# Designing a minibinder against a MaoC-like domain

A binder that docks on the edge of a beta sheet has two chemical jobs: replacing the water that hydrogen-bonds to the exposed backbone, and accommodating a mix of greasy and charged side chains. That is the problem posed by this site on a MaoC-like domain-containing protein from the Terrabacteria group.

The target: MAASAEFKEQVRRAFAAIQPGQRYVFRRTFTEGDMALFCGLTGDYNPYHLDETFARASWYGRRILPGLLTGSMITHIGGLLGFVATEMHFRYLKAVYPGETVTCTVTFAEKDEEQRLLSAQASFVNQDGVEVLQAWFKGFPTFIRLQAEPSP

The starting minibinder, 63 residues long: MRDPDDELEMIARLMERAEEELKKDGEIDEDELRRMLREEFGVDVDVRIYVVDGTIFLVLSDR

Backbone model:
């Protein structure tokens, strides 16, 4: 089934609306519950995330967040744009512990008008101003869902 | 954009102020945030602020 003309126009508008240099920012605090849910959902039972005795003996001294859980912050922004990612690259710089707050900044850099693809980079900074993760990705938006919510 | 460290400090300050305004007033004054950016950081940056399911998202564009 081919996409509707209305949907195709929506995609064109979304691509046009995002400009190089625009930065999308949000932050969140990661909890023990978030970590447990992520590990349960993914099947990632790595003892660095789940085994307190193992983690306490390790370089980290405590259980650490799975790197992909931290990195998943870019998919939150992606969800607001209907973003279809074609590739993602992550560089892990520093462990994130439960209770830490991470600010994710996505900066759109290159816009390939011919292929209709966007390139972006993401910076992840903890509450102490330390960068914990870097990401780069490519893809395209299909809508922009960034409307102010109506007041009750 | 300027020095990356300045960008990070600006974003942290902006997010803190937006969160404070939302909690205190129930709304965020974008013009006041733009004035803060000009006065404290010397930048003229377009700021759009969205609250989606209780989460604050900032969209920043250089002039």
């Amino acid at each position: 089934m081919a996409a509707s003309a209305e949907f195709k126009e929506q995609v064109r508008r979304a691509f046009a609306a995002i400009q190089p240099g625009q930065r999308y920012v949000f932050r969140r605090t990661f909890t023990e519950g978030d970590m447990a849910l992520f590990c349960g959902l993914t099947g990632d039972y790595n003892p660095y995330h789940l085994d307190e005795t193992f983690a306490r003996a390790s370089w980290y001294g405590r259980r650490i967040l799975p790197g992909l859980l931290t990195g998943s912050m870019i998919t939150h922004i992606g969800g607001l744009l209907g973003f279809v990612a074609t590739e993602m690259h992550f560089r892990y710089l520093k462990a994130v512990y439960p209770g830490e707050t991470v600010t994710c900044t996505v900066t759109f850099a290159e816009k390939d008008e011919e292929q209709r693809l966007l390139s972006a980079q993401a910076s992840f900074v903890n509450q102490d101003g330390v960068e914990v993760l870097q990401a780069w990705f490519k893809g395209f938006p299909t809508f922009i869902r960034l409307q102010a919510e109506p007041s009750p | 954009m300027r020095d990356p460290d300045d960008e990070l400090e600006m974003i942290a300050r902006l997010m803190e102020r937006a969160e404070e305004e939302l909690k205190k007033d129930g709304e965020i004054d974008e013009d006041e945030l733009r004035r803060m950016l000009r006065e404290e950081f010397g930048v003229d940056v377009d700021v759009r602020i969205y609250v989606v399911d209780g989460t604050i998202f900032l969209v920043l564009s250089d002039r």

Every structure and outcome here is computed, and no affinity has been measured.

The binder's second strand pairs with the target's backbone at Arg23 and Val25, while its first helix lies across Arg23, Val25, Arg27 and Val125. Binder Phe57 sits among the target's Phe26, His76, Ile77 and Leu80, and the first strand runs near a target loop spanning Arg145 to Pro150. Each round makes substitutions in the best binder so far, called the template.

Round 1. The variant changing methionine 15 to phenylalanine, glutamate 19 to tryptophan and valine 51 to leucine is predicted to underperform the template. It has no reliable docked structure. In the template's helix, Met15 rests on the target's Val25, Phe26 and Arg27, and Glu19 forms a salt bridge with that arginine; position 51 only grazes the target. Rigid rings may fit poorly here, and tryptophan cannot replace the charge.

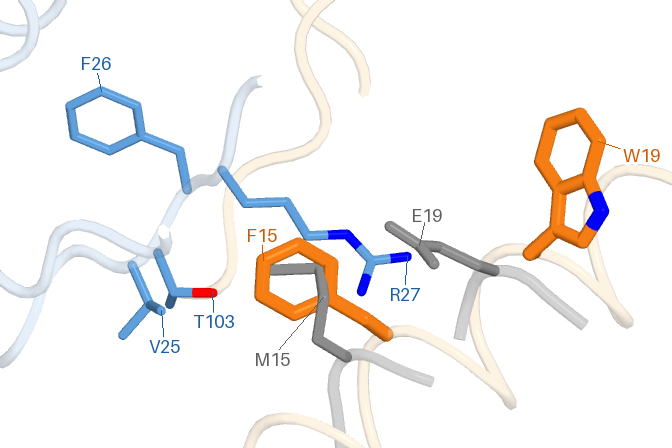
Methionine 15 to phenylalanine and glutamate 19 to tryptophan near target Val25, Phe26 and Arg27, with old side chains gray, new ones orange and target residues blue. The close-ups each come from a single predicted structure, whose polar contacts are dashed; the discussion ignores those that don't recur across predictions.

Round 2. If the binder takes on tyrosine 50 to glutamate, leucine 58 to tryptophan and serine 61 to leucine, its predicted engagement is impaired. No dependable complex emerges. Tyr50 had leaned on the target's Leu146, while Leu58 both paired with and covered its Val25, and Ser61 hardly participated. A bulky indole could crowd the paired strands, though the other substitutions may matter as much.

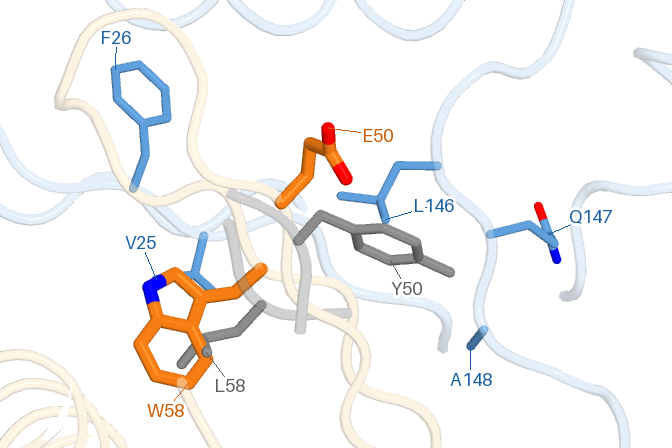
Leucine 58 to tryptophan and tyrosine 50 to glutamate, with target Val25, Phe26 and Leu146.

Round 3. Changing phenylalanine 57 to tyrosine and leucine 60 to valine is expected to weaken binding. Tyr57 stays against the target's Phe26, Ile77 and Leu80, but trades packing on His76 for a hydrogen bond. Val60 keeps its contacts with target Arg23, although binder Glu7 stops packing there. The new bond may not repay the cost of moving a hydroxyl out of water.

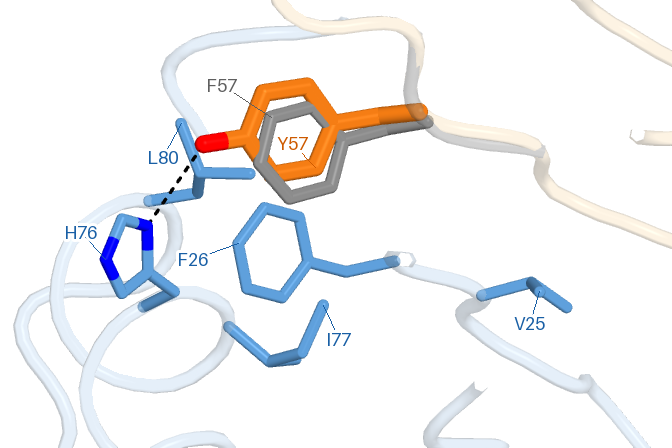
Phenylalanine 57 to tyrosine among target Phe26, His76, Ile77 and Leu80.

Round 4. As I read the prediction, glutamate 7 to tyrosine, tyrosine 50 to tryptophan and aspartate 53 to histidine add up to a loss for binding. The variant cannot be placed with confidence. It gives up the charge that paired Glu7 with target Arg23 and enlarges the ring beside target Leu146. Removing Asp53 should ease repulsion from target Glu149, but any such benefit is not enough.

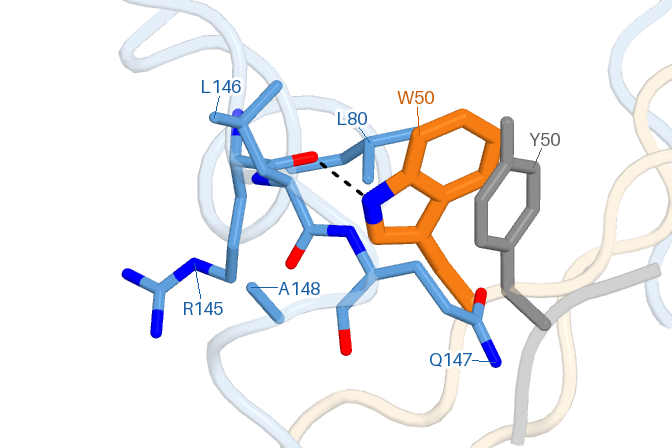
Tyrosine 50 to tryptophan near target Leu80, Leu146 and Gln147.

Round 5. Here is the computed call for tyrosine 50 to glutamine, leucine 58 to alanine and leucine 60 to isoleucine: binding is up. Gln50 still touches the target's Leu146, and its amide now hydrogen-bonds to the backbone of Gln147. Binder Phe57 and Val59 gain contact with the same loop. Ala58 and Ile60 preserve the strand pairing, although some packing on the target's Arg23, Val25 and Phe26 is lost. A better hold on the loop is a plausible explanation, but no substitution is tested alone. All three enter the template.

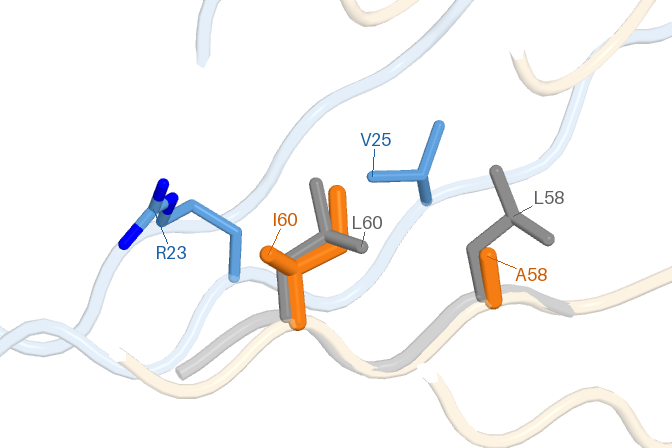
Leucine 60 to isoleucine and leucine 58 to alanine opposite target Arg23 and Val25.

Round 6. For the variant with leucine 8 to isoleucine and aspartate 46 to glutamate, the computed verdict is beneficial. Ile8, in the helix, meets target Val125 just as leucine did, and position 46 in the first strand has no consistent target contact either way. The contacts do not explain the gain. Both substitutions are carried forward.

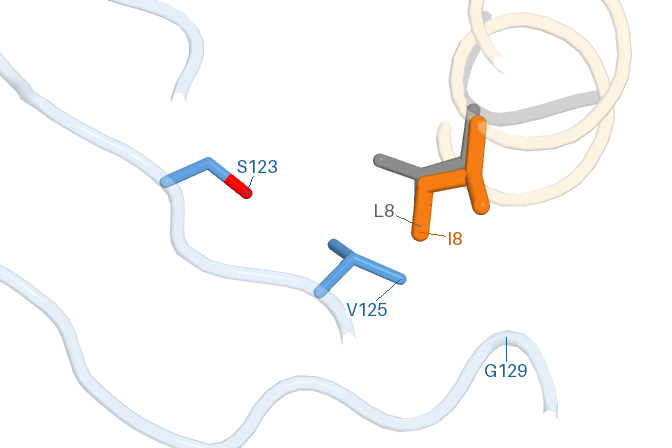
Leucine 8 to isoleucine beside target Ser123, Val125 and Gly129.

Round 7. The variant carrying valine 59 to leucine and isoleucine 60 to glutamate is predicted to fall far short of the template. Its docking becomes uncertain. Val59 had nestled against the target's Tyr24 and Ala148, and Ile60 against its Arg23. Glutamate looks like a natural partner for arginine, but both substitutions remove beta-branched residues, which favor the extended shape needed for strand pairing.

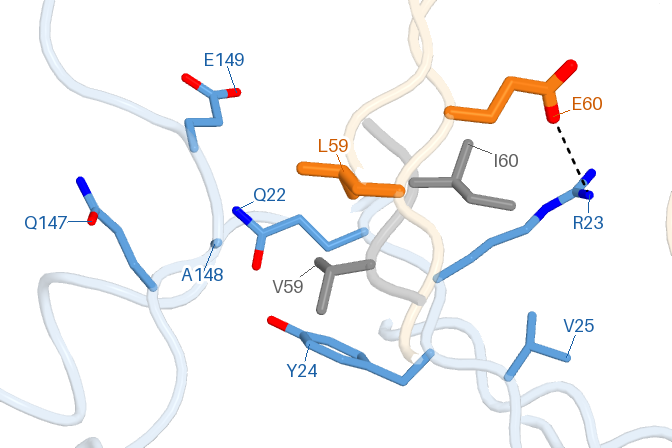
Valine 59 to leucine and isoleucine 60 to glutamate near target Arg23, Tyr24 and Ala148.

Round 8. If the binder takes on arginine 48 to lysine and glutamine 50 to lysine, its modelled engagement is severely impaired. Arg48 had stretched along the target loop from Gln147 to Pro150, whereas lysine reaches only Gln147 and Ala148. Lys50 keeps target Leu146 but loses the backbone hydrogen bond. Keeping a positive charge at 48 is apparently not sufficient to hold this loop.

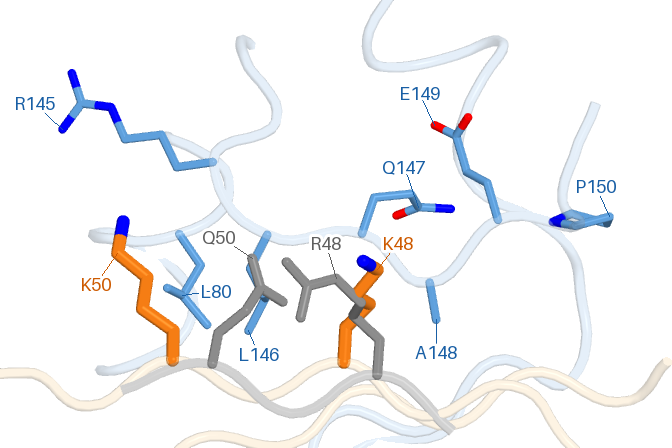
Arginine 48 and glutamine 50, each changed to lysine, along target Leu146 to Pro150.

Round 9. Changing glutamate 19 to isoleucine and phenylalanine 57 to histidine is expected to weaken binding sharply. Ile19 touches target Arg27 but cannot form a salt bridge. The smaller, more polar His57 hydrogen-bonds to target His76 and loses Ile77. As with tyrosine, a polar ring seems a poor trade here, and a new salt bridge from binder Asp53 to target Arg145 does not rescue the variant.

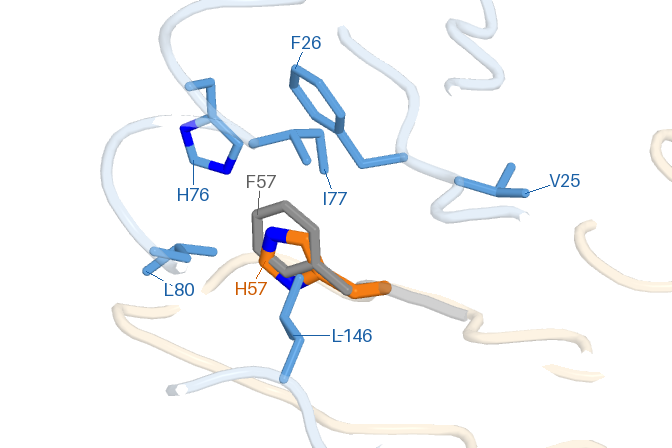
Phenylalanine 57 to histidine among target Phe26, His76, Ile77 and Leu80.

Round 10. To my eye, the prediction makes glutamate 19 to lysine with isoleucine 60 to arginine a heavy loss for binding. No trustworthy arrangement is found. The substitutions put positive charges where the template meets the target's Arg27 and Arg23, so repulsion is a reasonable suspect, along with lost nonpolar packing at 60.

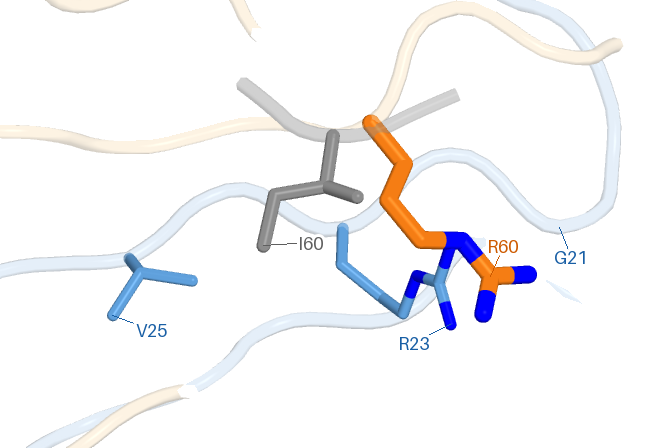
Isoleucine 60 to arginine near target Arg23 and Val25, with the variant laid onto the earlier design's pose.

Round 11. The computed call for glutamine 50 to leucine and threonine 55 to isoleucine is that binding is down. Ile55, on the second strand, touches target Phe26 as threonine did. Leu50 lies against the target's Arg145 and Leu146, but its hydrocarbon side chain cannot hydrogen-bond to Gln147. Binder Arg48 also slips off target Pro150, suggesting a looser hold on the loop.

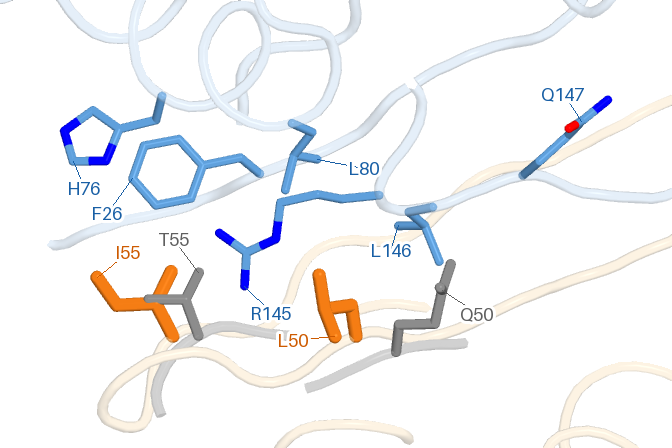
Glutamine 50 to leucine and threonine 55 to isoleucine, with target Phe26, Arg145, Leu146 and Gln147.

Round 12. With arginine 48 to histidine, valine 52 to tyrosine and isoleucine 60 to histidine, the modelled verdict is strongly detrimental. The complex has no convincing structure. Rings replace the long side chain on the target loop, the compact one against target Leu80 and the branched one at target Arg23. Any of them could spoil the fit.

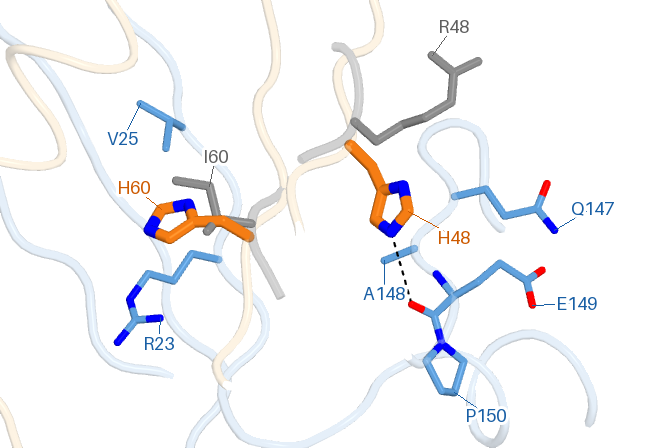
Arginine 48 and isoleucine 60, each changed to histidine, near target Arg23 and Gln147 to Pro150.

Round 13. The variant with methionine 15 to leucine and arginine 48 to tryptophan is predicted to underperform the template by a wide margin. Leu15 keeps the target's Val25 and Arg27 and adds Phe26. Trp48, however, touches only Gln147 of the target loop, and binder Val59 loses Ala148. The likelier problem is that a rigid indole cannot follow the loop as arginine does.

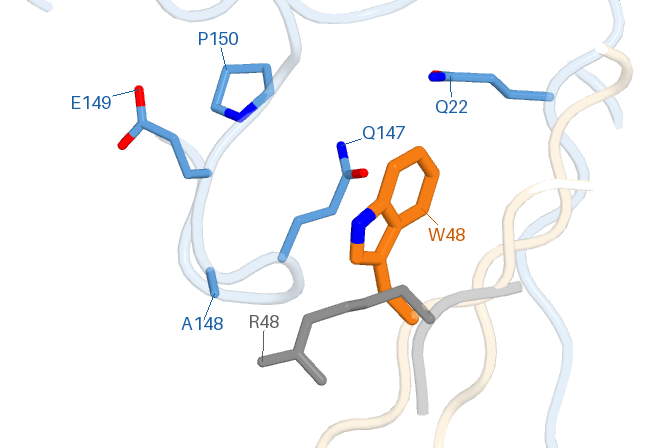
Arginine 48 to tryptophan beside target Gln147 to Pro150.

Round 14. Should the binder take on methionine 15 to leucine, phenylalanine 57 to glycine and alanine 58 to valine, its predicted engagement is badly impaired. Leu15 and Val58 keep their predecessors' contacts, but Gly57 has no side chain to fill the space among the target's Phe26, His76, Ile77, Leu80 and Leu146. That vacancy probably outweighs new contacts from binder Gln50 and Thr55. The salt bridge from binder Asp62 to target Arg23 also disappears.

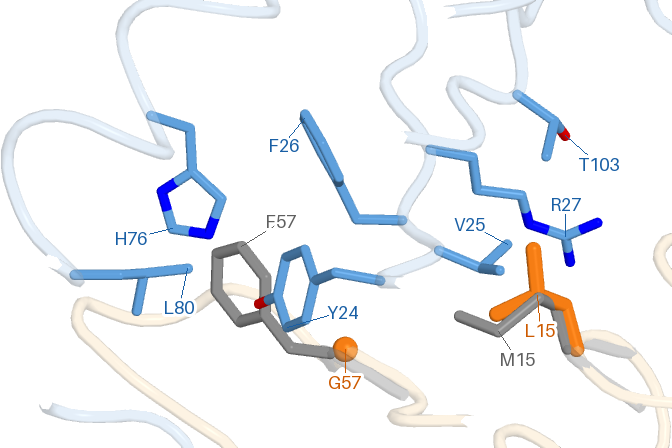
Phenylalanine 57 to glycine and methionine 15 to leucine, with target Val25, Phe26, Arg27, His76 and Leu80.

Round 15. Changing isoleucine 11 to methionine and isoleucine 60 to asparagine is expected to weaken binding greatly. The binder has no credible placement. Ile11 had fitted against the target's Val25 and Thr105, and methionine is more flexible. Asparagine is neutral, so the recurring trouble with polar residues at 60 may go beyond charge.

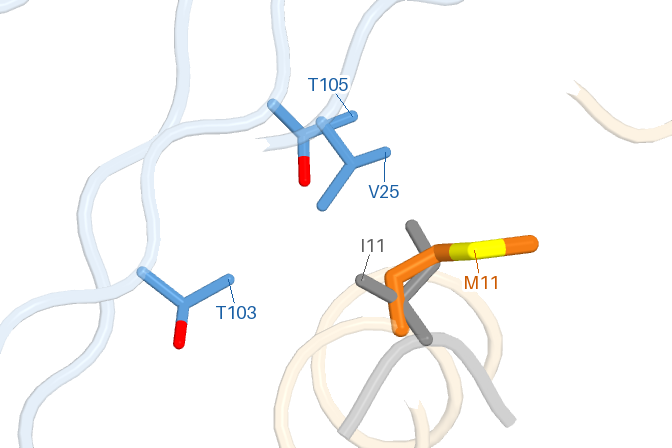
Isoleucine 11 to methionine beside target Val25, Thr103 and Thr105.

Round 16. I read alanine 12 to valine, valine 45 to alanine and glutamine 50 to arginine as a large predicted loss for binding. Positions 12 and 45 are marginal to the interface before and after. Arg50 keeps target Leu146 but hydrogen-bonds to the backbone of Arg145 instead of Gln147. Binder Arg48 loses target Pro150, and binder Phe57 loses Leu146, suggesting that it matters where the bond lands.

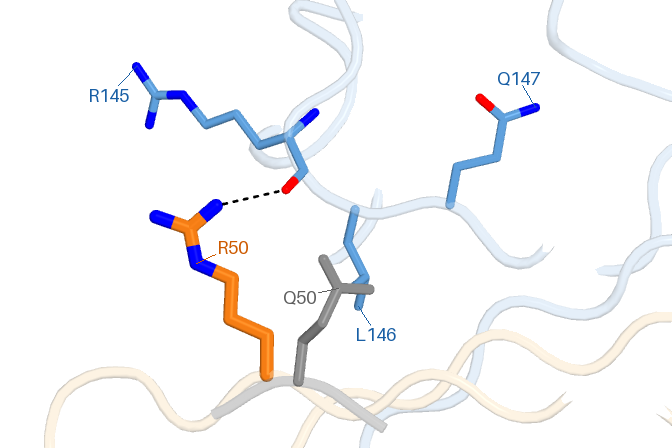
Glutamine 50 to arginine beside target Arg145, Leu146 and Gln147.

Round 17. Here is the modelled call for glutamine 50 to alanine and serine 61 to phenylalanine: binding is far down. Ala50 touches target Leu146 but loses Gln147. Phe61 exchanges serine's hydrogen bond to target Gln22 for packing on the target's Gln19, Gly21 and Gln22, while binder Phe57 loses target Ile77 and Leu146. Extra surface at the strand's end appears not to cover these losses.

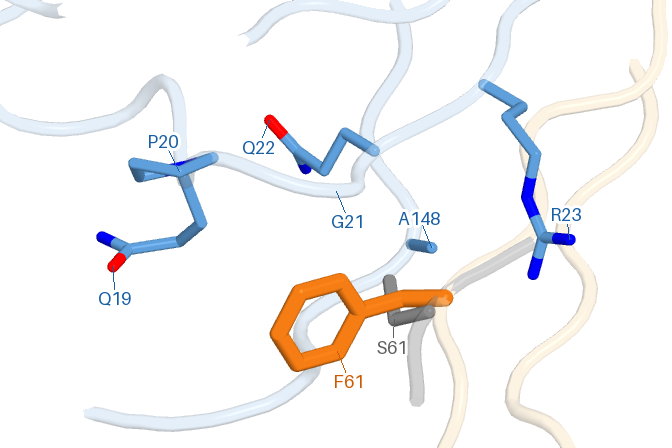
Serine 61 to phenylalanine near target Gln19, Gly21 and Gln22.

Round 18. For proline 4 to histidine with isoleucine 56 to valine, the computed verdict is beneficial. Proline had no lasting target contact, whereas His4 reaches from the start of the helix to pack against and hydrogen-bond with target Glu131. Position 56 remains peripheral. Binder Thr55 gains target His76, and binder Arg48 loses Ala148. The histidine is the more obvious explanation, though it is not isolated. Both substitutions join the template.

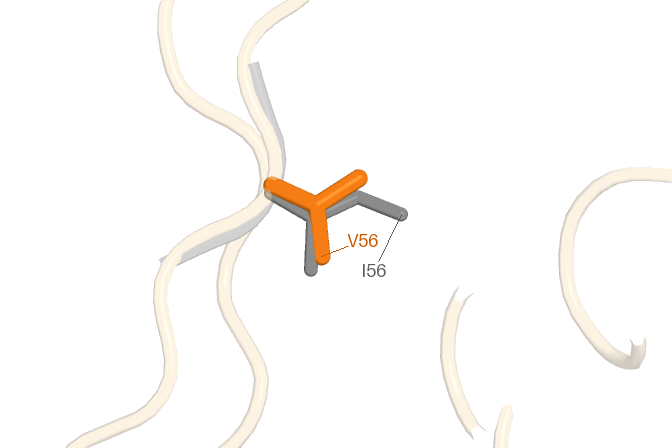
Isoleucine 56 to valine, with no target residue close enough to be drawn.

Round 19. The variant with glutamate 16 to leucine and valine 56 to lysine is predicted to trail the template. Before and after, position 16 only brushes target Arg27, and position 56 only skims the target's Val25 and Phe26. The contacts offer no explanation, although the added net positive charge might be unwelcome near the target's arginines.

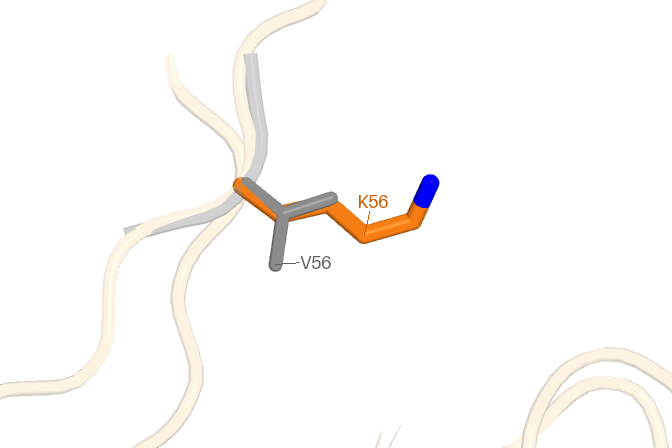
Valine 56 to lysine, with no target residue near enough to appear.

The best design overall comes from round 18 and combines His4, Ile8, Glu46, Gln50, Val56, Ala58 and Ile60. It is predicted to bind far better than the starting design, with a confidently modelled interface.

Its sequence: MRDHDDEIEMIARLMERAEEELKKDGEIDEDELRRMLREEFGVDVEVRIQVVDGTVFAVISDR

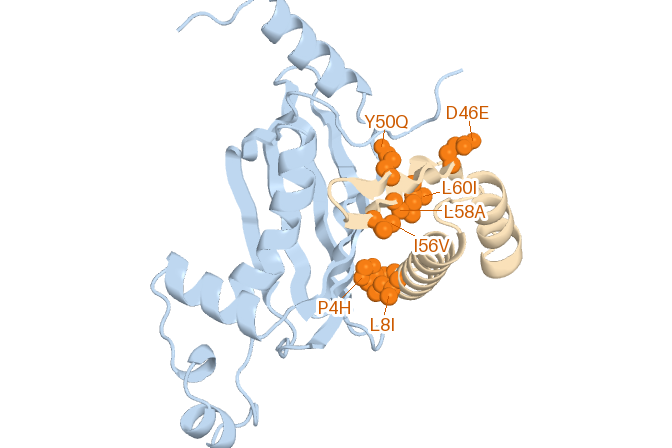
The final complex, with the target pale blue, the binder pale orange and side chains that differ from the start as orange spheres.

So what does this target want? Since substitutions always come in groups, these preferences are inferences. The predictions favor a binder strand paired through positions 58 and 60 with the target's Val25 and Arg23. Alanine suffices at 58, while 60 suits a nonpolar side chain such as isoleucine. Phenylalanine at 57 fills the hydrophobic patch around the target's Phe26, Ile77 and Leu80, flanked by compact valines at 52 and 59.

On the target's loop, the predictions favor glutamine at 50, bonded to the backbone of Gln147, and arginine at 48, which in the final design bonds to the backbone of Glu149 and rests on Pro150. The binder's helix supplies nonpolar side chains at 8, 11 and 15 for the target's Val125 and Val25, and histidine at 4 for its Glu131. Acidic residues stay opposite the target's arginines, with Glu7 and Asp62 at Arg23 and Glu19 at Arg27.

The predictions argue against polar or charged residues at 60, a polar ring or glycine at 57, and replacements at 48 or 50 that shorten or shift the hold on the loop. They also disfavor giving up the acidic residues that face those arginines.